Biochemist: What surface does the binder cover on our target, the large polyvalent protein-associated domain-containing protein from Eubacteriales?

Structural biologist: It covers a set of strands and their adjoining loops, where hydrophobic side chains mix with polar and charged ones. The 71-residue minibinder lays two helices across them. Every structure and binding outcome we discuss is computed rather than measured.

Biochemist: The target sequence is: MNEEEKTLNLDDVKFLLEKIHAAQQAGNHVIFRHSNYSTEVIAMEGEISEEKEWDKQFYMHNNAPEEQKATYNECILYLEKLAGEKHDN

The starting binder is: MTPEERELVEKQIKEAKIQLKAFLVEIAMLERELAAEGSSKIRANIIANIAEQKQEYISIGEELIELLKMQ

Predicted structure:
Amino acid sequence: MNEEEKTLNLDDVKFLLEKIHAAQQAGNHVIFRHSNYSTEVIAMEGEISEEKEWDKQFYMHNNAPEEQKATYNECILYLEKLAGEKHDN
Amino acid sequence: MTPEERELVEKQIKEAKIQLKAFLVEIAMLERELAAEGSSKIRANIIANIAEQKQEYISIGEELIELLKMQ
Repeated sequence: MNEEEKTLNLDDVKFLLEKIHAAQQAGNHVIFRHSNYSTEVIAMEGEISEEKEWDKQFYMHNNAPEEQKATYNECILYLEKLAGEKHDN
Repeated sequence: MTPEERELVEKQIKEAKIQLKAFLVEIAMLERELAAEGSSKIRANIIANIAEQKQEYISIGEELIELLKMQ
């Protein structure tokens, strides 16, 4: 019946991976982890270095579905910024 | 080890350290959520997620140790 343990659906994860790849191709360092219980993205602008910690961390777990959706949307927008994507075209 | 291989190992070490810190932050957040959650079904899911994060923490820690040996 209801599936209470699921993370983001498959299409959400595919779209997220596309955005992660685009941000990585633009020269940023992005770490992705995905399990039955959660999805995490850690992003650093530019190359990884010991001088800085990560710039953003997005943790999306299944027990807070509205917070998960909001975090997912924030994550997508941030990755698009890192990739240099423009919305007015 | 070539300079290129050494540079890769150094970056892998940095990445492992970042992941270890992230696991600790995530575990702390999940423990706070567990303390506030009353639904037995949701609590069971949080407990399982904490266990998973701890296992990943150990796995990455072992990877970090192996990387440090390569220096």

Each design is compared with its parent, the best binder so far. For Glu15Lys with Glu52Arg, which way does binding move?

Structural biologist: It is predicted to deteriorate, so the parent stays. Glu15, on the binder's first helix, hydrogen-bonds to target His29 and rests against Ile31, while Glu52, on the second, hydrogen-bonds to target Ser35. With both charges reversed, the binder cannot be placed reliably, and neither swap can be blamed alone.

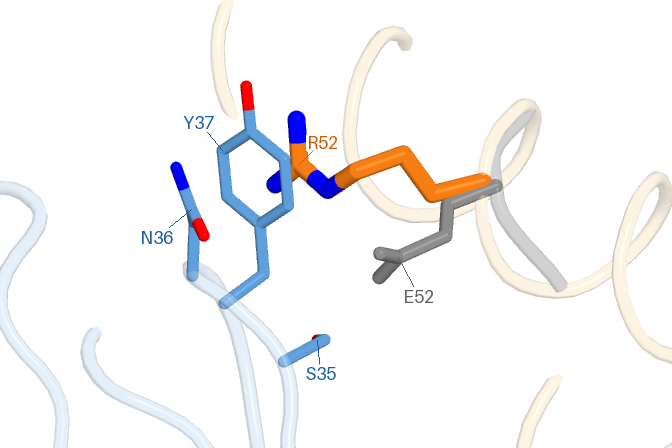
Glu52Arg is overlaid on the parent's pose near target Ser35, Asn36 and Tyr37, with the old side chain gray, the new one orange and target residues blue. Dashes in these pictures mark polar contacts in a single prediction; the text counts only contacts that most of the models share.

Biochemist: Suppose we introduce Glu10Arg and Phe23Ile. What happens?

Structural biologist: Binding likely improves, and this becomes the parent. On the first helix, position 10 has no lasting target contact either way, and Ile23 lies against target Arg33 as phenylalanine does. Binder Glu52 also gains contact with target Tyr37. The smaller side chain may fit better, but the swaps' contributions cannot be separated.

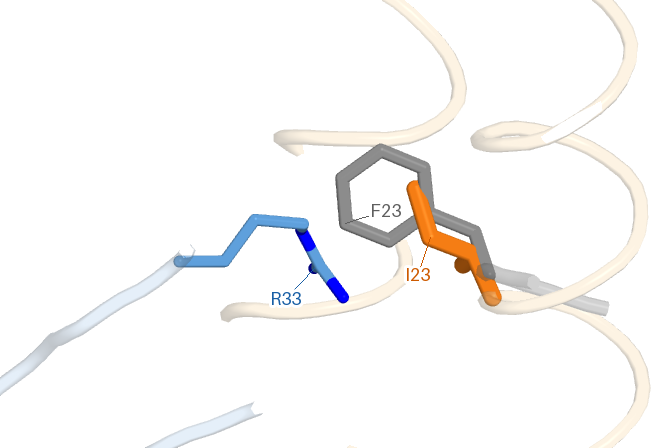
Phe23Ile is shown beside target Arg33.

Biochemist: Were the binder to carry Glu26Leu and Gln53Ile, how would it fare?

Structural biologist: Likely on par with the parent, which stays. First-helix Glu26 bonds with target Arg33 and Gln57 but sits near the like-charged Glu40; leucine keeps only the contact with target Tyr59. Second-helix position 53 loses its hydrogen bond to target Arg33. Relief of repulsion may offset the lost bonds.

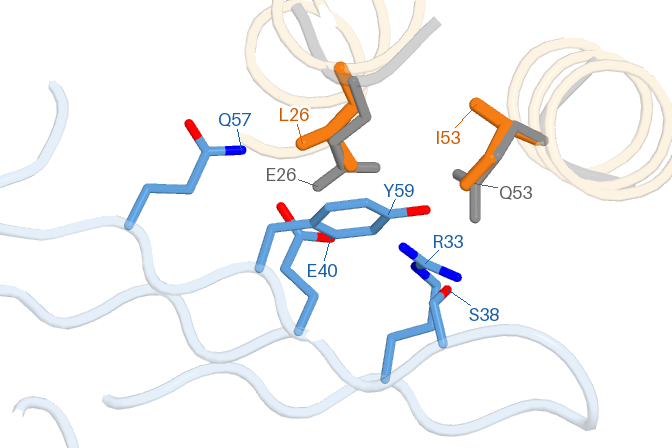
Glu26Leu and Gln53Ile appear with target Arg33, Glu40, Gln57 and Tyr59.

Biochemist: Does Ile42Asp disrupt association?

Structural biologist: Yes, severely in the prediction, so it is dropped. Binder Ile42, on the second helix, only grazes target Asn63, yet aspartate leaves no dependable bound arrangement. A negative charge may be unwelcome here, but that faint contact does not explain so large a loss.

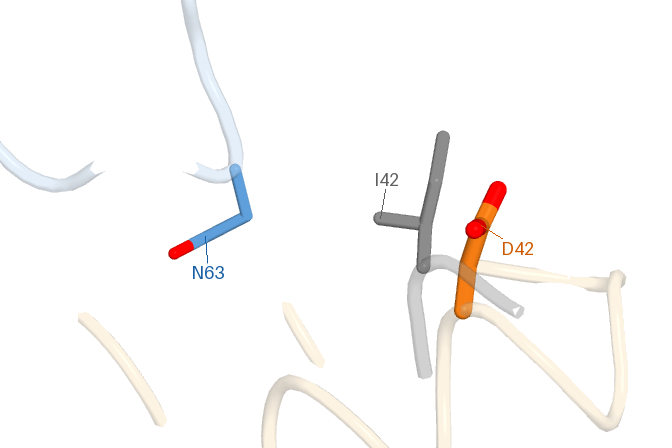
Ile42Asp is overlaid on the parent's pose beside target Asn63.

Biochemist: Before I order Glu52Ile, does it hurt binding?

Structural biologist: Yes, predicted binding suffers, and we keep glutamate. Isoleucine still leans on target Tyr37, but its hydrocarbon side chain cannot hydrogen-bond to Ser35. Either the missing bond or isoleucine's shape could matter; this design cannot distinguish them.

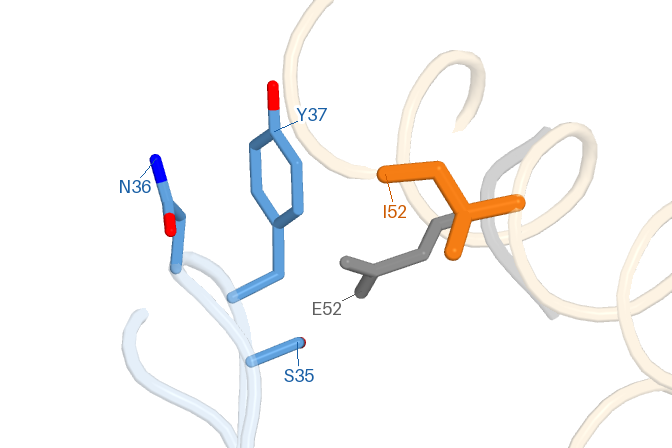
Glu52Ile is shown with target Ser35, Asn36 and Tyr37.

Biochemist: For Glu26Ile, what is the direction of any change?

Structural biologist: Upward: modelled binding improves, giving a new parent. Isoleucine gives up the bonds to target Arg33 and Gln57 but packs against Glu40 and Tyr59, plausibly helping by filling the site without pairing negative charges. Binder Ala22 also gains contact with target Ile42 and a backbone hydrogen bond to target Gln57.

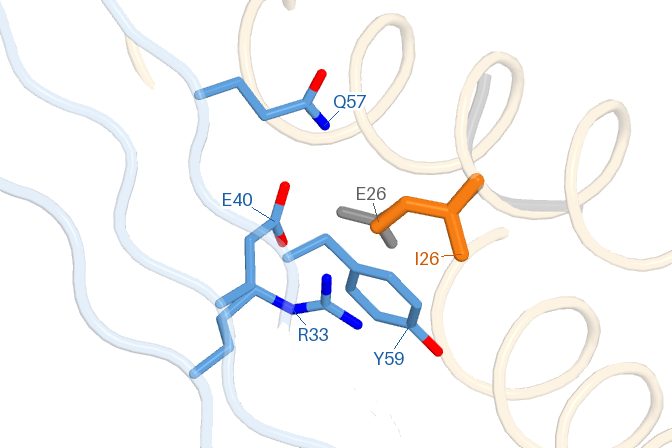
Glu26Ile appears among target Arg33, Glu40, Gln57 and Tyr59.

Biochemist: Suppose Ile18Phe goes in. What happens to binding?

Structural biologist: It probably weakens, so isoleucine stays. First-helix Ile18 nestles among target Ile42, Met44, Ile48 and Trp54. Phenylalanine loses target Ile42 and reaches Lys52 and Glu53, suggesting that the ring is too bulky to sit as well in this hydrophobic patch.

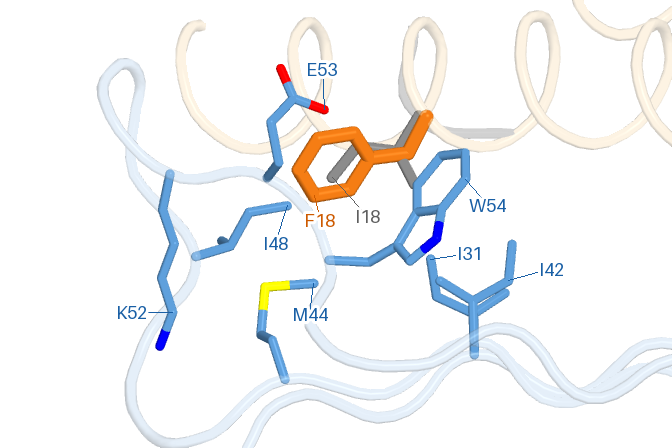
Ile18Phe is shown with target Ile42, Met44, Ile48, Lys52, Glu53 and Trp54.

Biochemist: How would a binder carrying Val25Lys compare?

Structural biologist: Likely level with the parent, so it is not adopted. First-helix Val25 just brushes target Gln57. Lysine reaches target Trp54, but binder Ala22 loses its packing against target Ile42 and Trp54, perhaps an even trade.

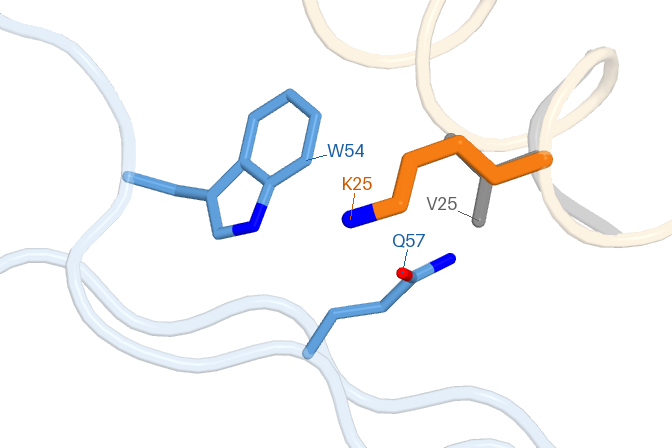
Val25Lys appears beside target Trp54 and Gln57.

Biochemist: Does Lys21Arg disrupt association?

Structural biologist: No, predicted association is essentially unaffected, and lysine stays. At this first-helix position, both residues form a salt bridge with target Glu53 and lie against Trp54. Either long, positive side chain seems to serve.

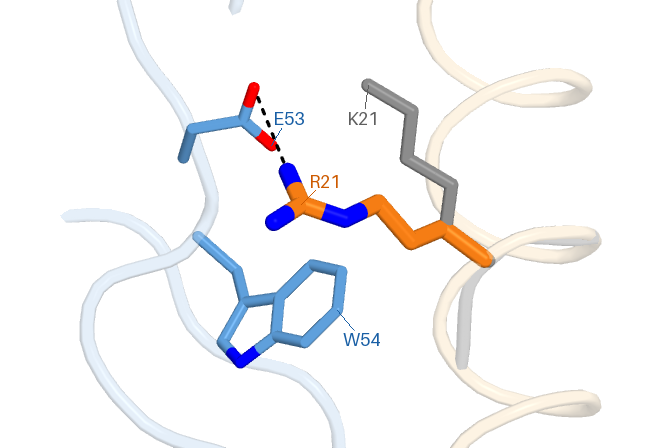
Lys21Arg is shown with target Glu53 and Trp54.

Biochemist: Before Glu15Leu with Glu52Phe goes on the order sheet, does the pair hurt?

Structural biologist: Yes, computed binding suffers greatly, so neither is kept. Leu15 touches target Ile31, Met44 and Ile48, and Phe52 touches target Ser35 and Tyr37, but the hydrogen bonds to His29 and Ser35 vanish. Binder Ala22 also loses its bond to target Gln57. Added hydrophobic surface apparently fails to compensate, though each swap's share is unknown.

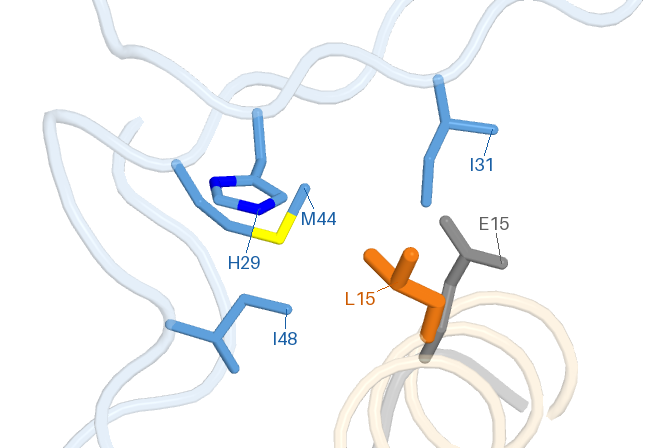
Glu15Leu appears with target His29, Ile31, Met44 and Ile48.

Biochemist: For Ile18Gln with Lys21Gln, which way does binding go?

Structural biologist: Sharply downward in the prediction, and the parent stands. No trustworthy placement emerges. Together, the swaps presumably put a polar group into the hydrophobic patch around target Met44 and Trp54 and remove the charge that pairs with target Glu53.

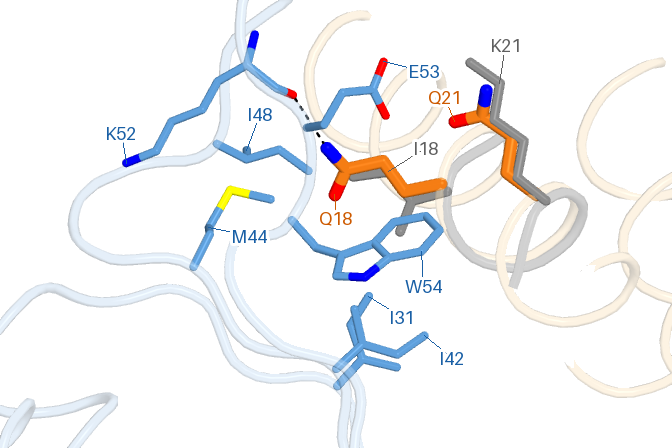
Ile18Gln and Lys21Gln are shown with target Ile42, Met44, Ile48, Glu53 and Trp54.

Biochemist: Suppose we add Ile42Arg and Asn45His. What follows?

Structural biologist: Probably little change in binding, so neither carries forward. Both original second-helix residues skim target Asn63. Arg42 makes a backbone hydrogen bond with it and His45 packs against it, but closer contact with this loop brings no evident benefit.

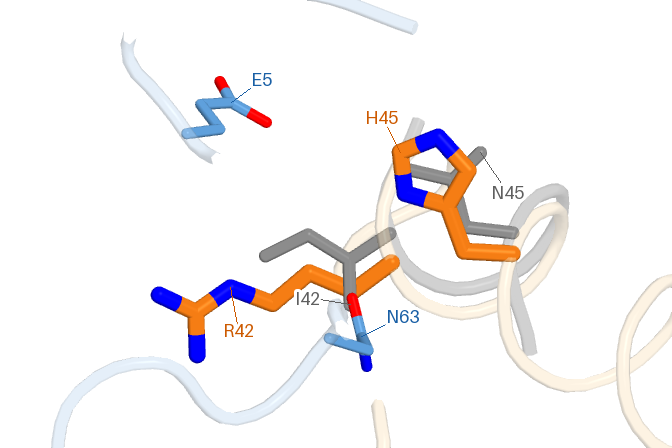
Ile42Arg and Asn45His appear with target Glu5 and Asn63.

Biochemist: Were the binder to carry Lys11Ser, how would it fare?

Structural biologist: Likely far worse than the parent, which we keep. First-helix Lys11 forms a salt bridge with target Glu47 and lies along Ile48. Serine is short and uncharged, so it probably supplies neither interaction, although the variant's placement is too uncertain to read contacts from.

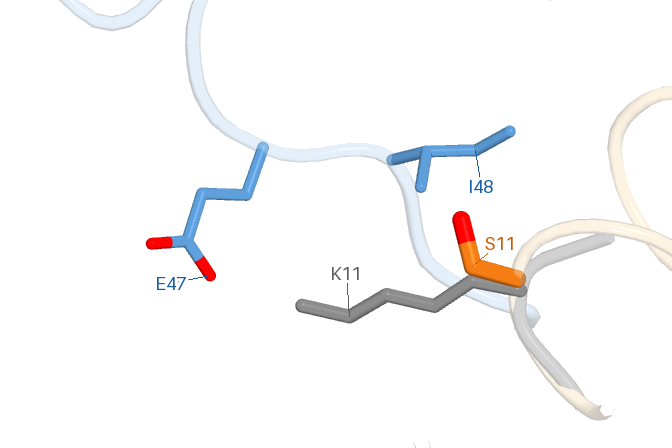
Lys11Ser is overlaid on the parent's pose near target Glu47 and Ile48.

Biochemist: Do Ala22Phe and Ala48Phe together disrupt association?

Structural biologist: Yes, modelled association is badly disrupted, so both alanines stay. First-helix Phe22 still touches target Ile42 and Gln57 but loses alanine's Trp54 contact and backbone hydrogen bond. Second-helix position 48 meets target Tyr37 either way, and binder Gln53 switches its bond from target Arg33 to Glu40. Crowding is plausible, from either ring or both.

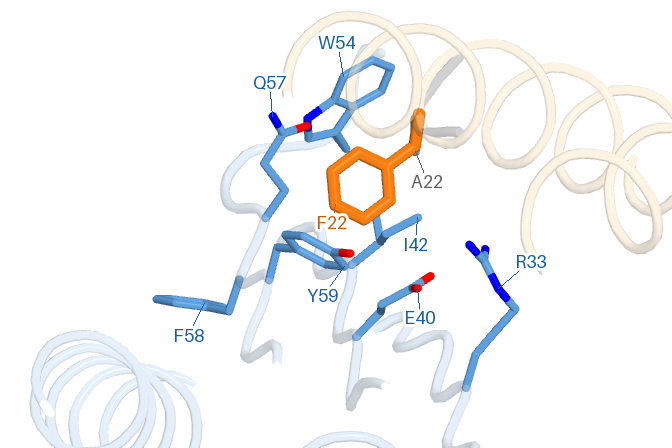
Ala22Phe is shown among target Arg33, Glu40, Ile42, Trp54 and Gln57.

Biochemist: Before I order Glu52Val, does it cost any binding?

Structural biologist: No, it is predicted to be essentially neutral, and the parent stays. Valine keeps the contact with target Tyr37 and loses the Ser35 hydrogen bond, just as isoleucine does in an earlier parent. That bond therefore looks dispensable, and the contacts do not explain why the two swaps differ.

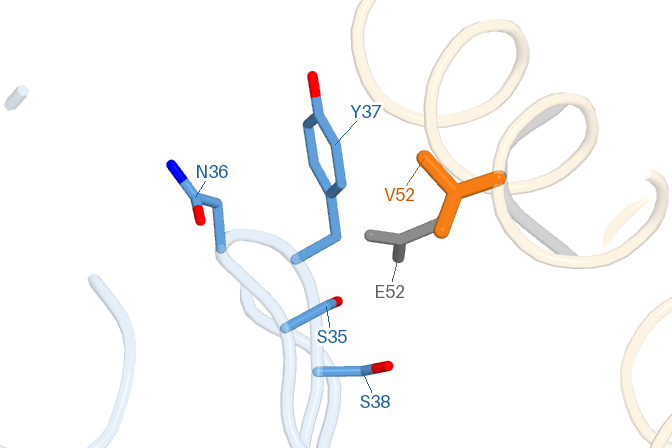
Glu52Val appears with target Ser35, Asn36, Tyr37 and Ser38.

Biochemist: For Lys14Leu, what is the direction of any change?

Structural biologist: Upward: predicted binding improves, making this the parent. First-helix Lys14 touches target Ile48 and Ser49, bonds to the Lys52 backbone and pairs with Glu53. Leucine gives up those polar links and lies against target Ile48, Ser49 and Glu50. Nonpolar packing may suit this loop better, since exposed salt bridges often contribute little.

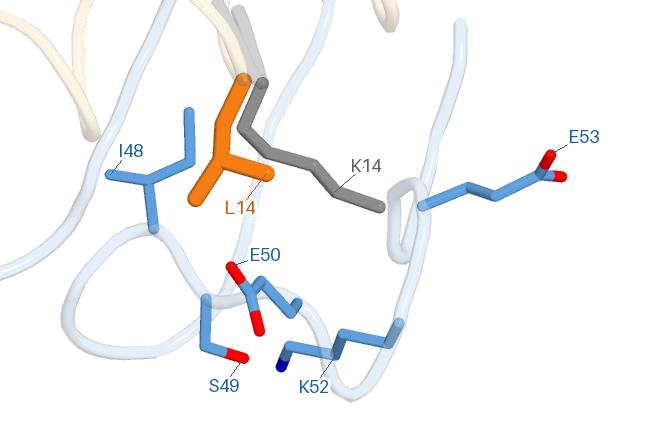
Lys14Leu is shown with target Ile48, Ser49, Glu50, Lys52 and Glu53.

Biochemist: Suppose Ile18Tyr and Ile26Trp are introduced. What happens?

Structural biologist: Binding probably weakens a great deal, so both are dropped. Tyr18 adds hydrogen bonds to the target backbone at Ser49 and Lys52, and Trp26 adds contact with target Ile42. However, binder Val25 leaves target Trp54, and binder Lys41 and Glu56 lose salt bridges to target Glu5 and Arg33, respectively. The large rings may prop the surfaces apart.

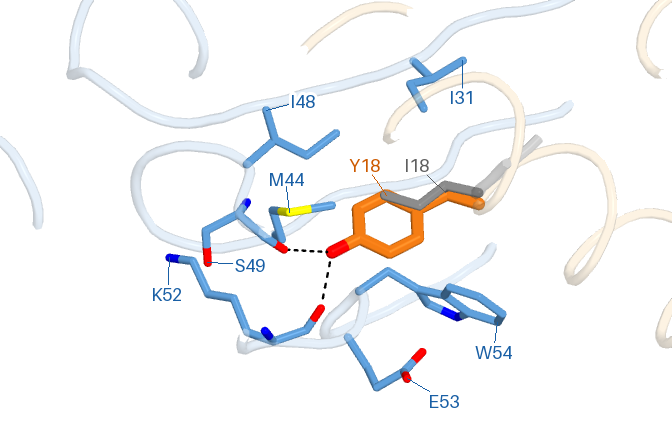
Ile18Tyr appears among target Met44, Ile48, Ser49, Lys52, Glu53 and Trp54.

Biochemist: How would the binder fare with Pro3Ala and Glu56Asp?

Structural biologist: Likely better than the parent, and both are kept. Position 3, early in the first helix, has no stable target contact before or after. Second-helix Asp56 preserves glutamate's salt bridge to target Arg33 with a shorter, less flexible side chain. The contacts do not explain the gain or reveal which swap supplies it.

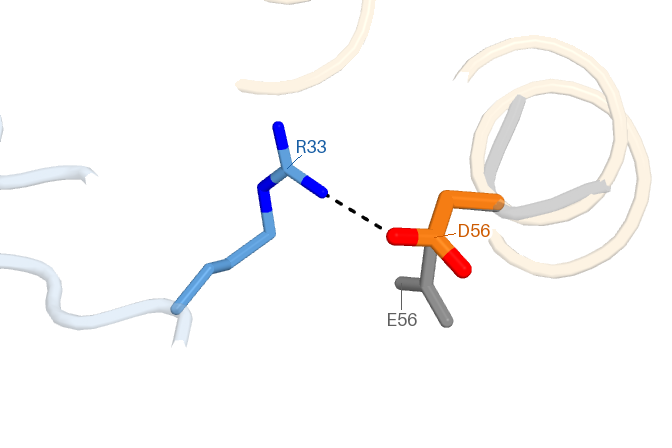
Glu56Asp is shown beside target Arg33.

Biochemist: Which design is best overall?

Structural biologist: The one carrying Pro3Ala, Glu10Arg, Lys14Leu, Phe23Ile, Glu26Ile and Glu56Asp. It is predicted to bind far better than the start, with a confidently modelled interface.

Its sequence is: MTAEERELVRKQILEAKIQLKAILVIIAMLERELAAEGSSKIRANIIANIAEQKQDYISIGEELIELLKMQ

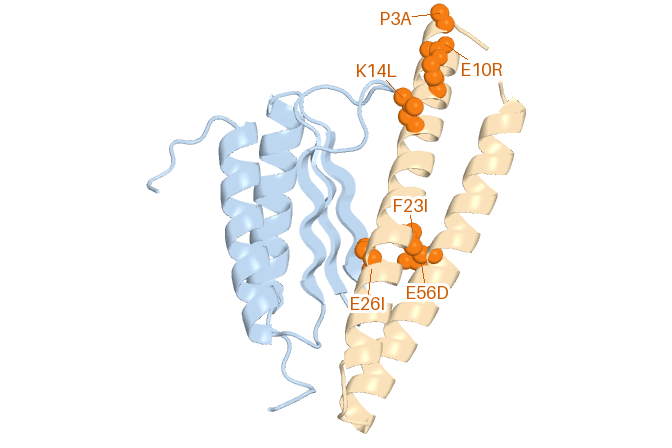
The whole final complex shows the target in pale blue, the binder in pale orange and side chains that differ from the start as orange spheres.

Biochemist: So what does this target want from a binder?

Structural biologist: The predictions favor a first helix with modestly sized nonpolar side chains: Leu14 against the target's Ile48 loop, Ile18 and little Ala22 on the patch around target Ile42 and Trp54, and Ile26 against target Glu40 and Tyr59. Polar partners flank them, with binder Lys11 meeting target Glu47, binder Glu15 meeting target His29, and lysine or arginine at position 21 meeting target Glu53.

On the second helix, the favored design has Gln53 and Asp56 engaging target Arg33, and Ala48 and Asn49 against target Tyr37. Position 52 accepts glutamate or valine.

The predictions argue against serine at binder position 11, aromatic rings at 18, aspartate at 42 and isoleucine at 52. Less certainly, because those swaps come in pairs, they also discourage replacing Glu15, making position 18 polar, or putting large rings at 22, 26 and 48.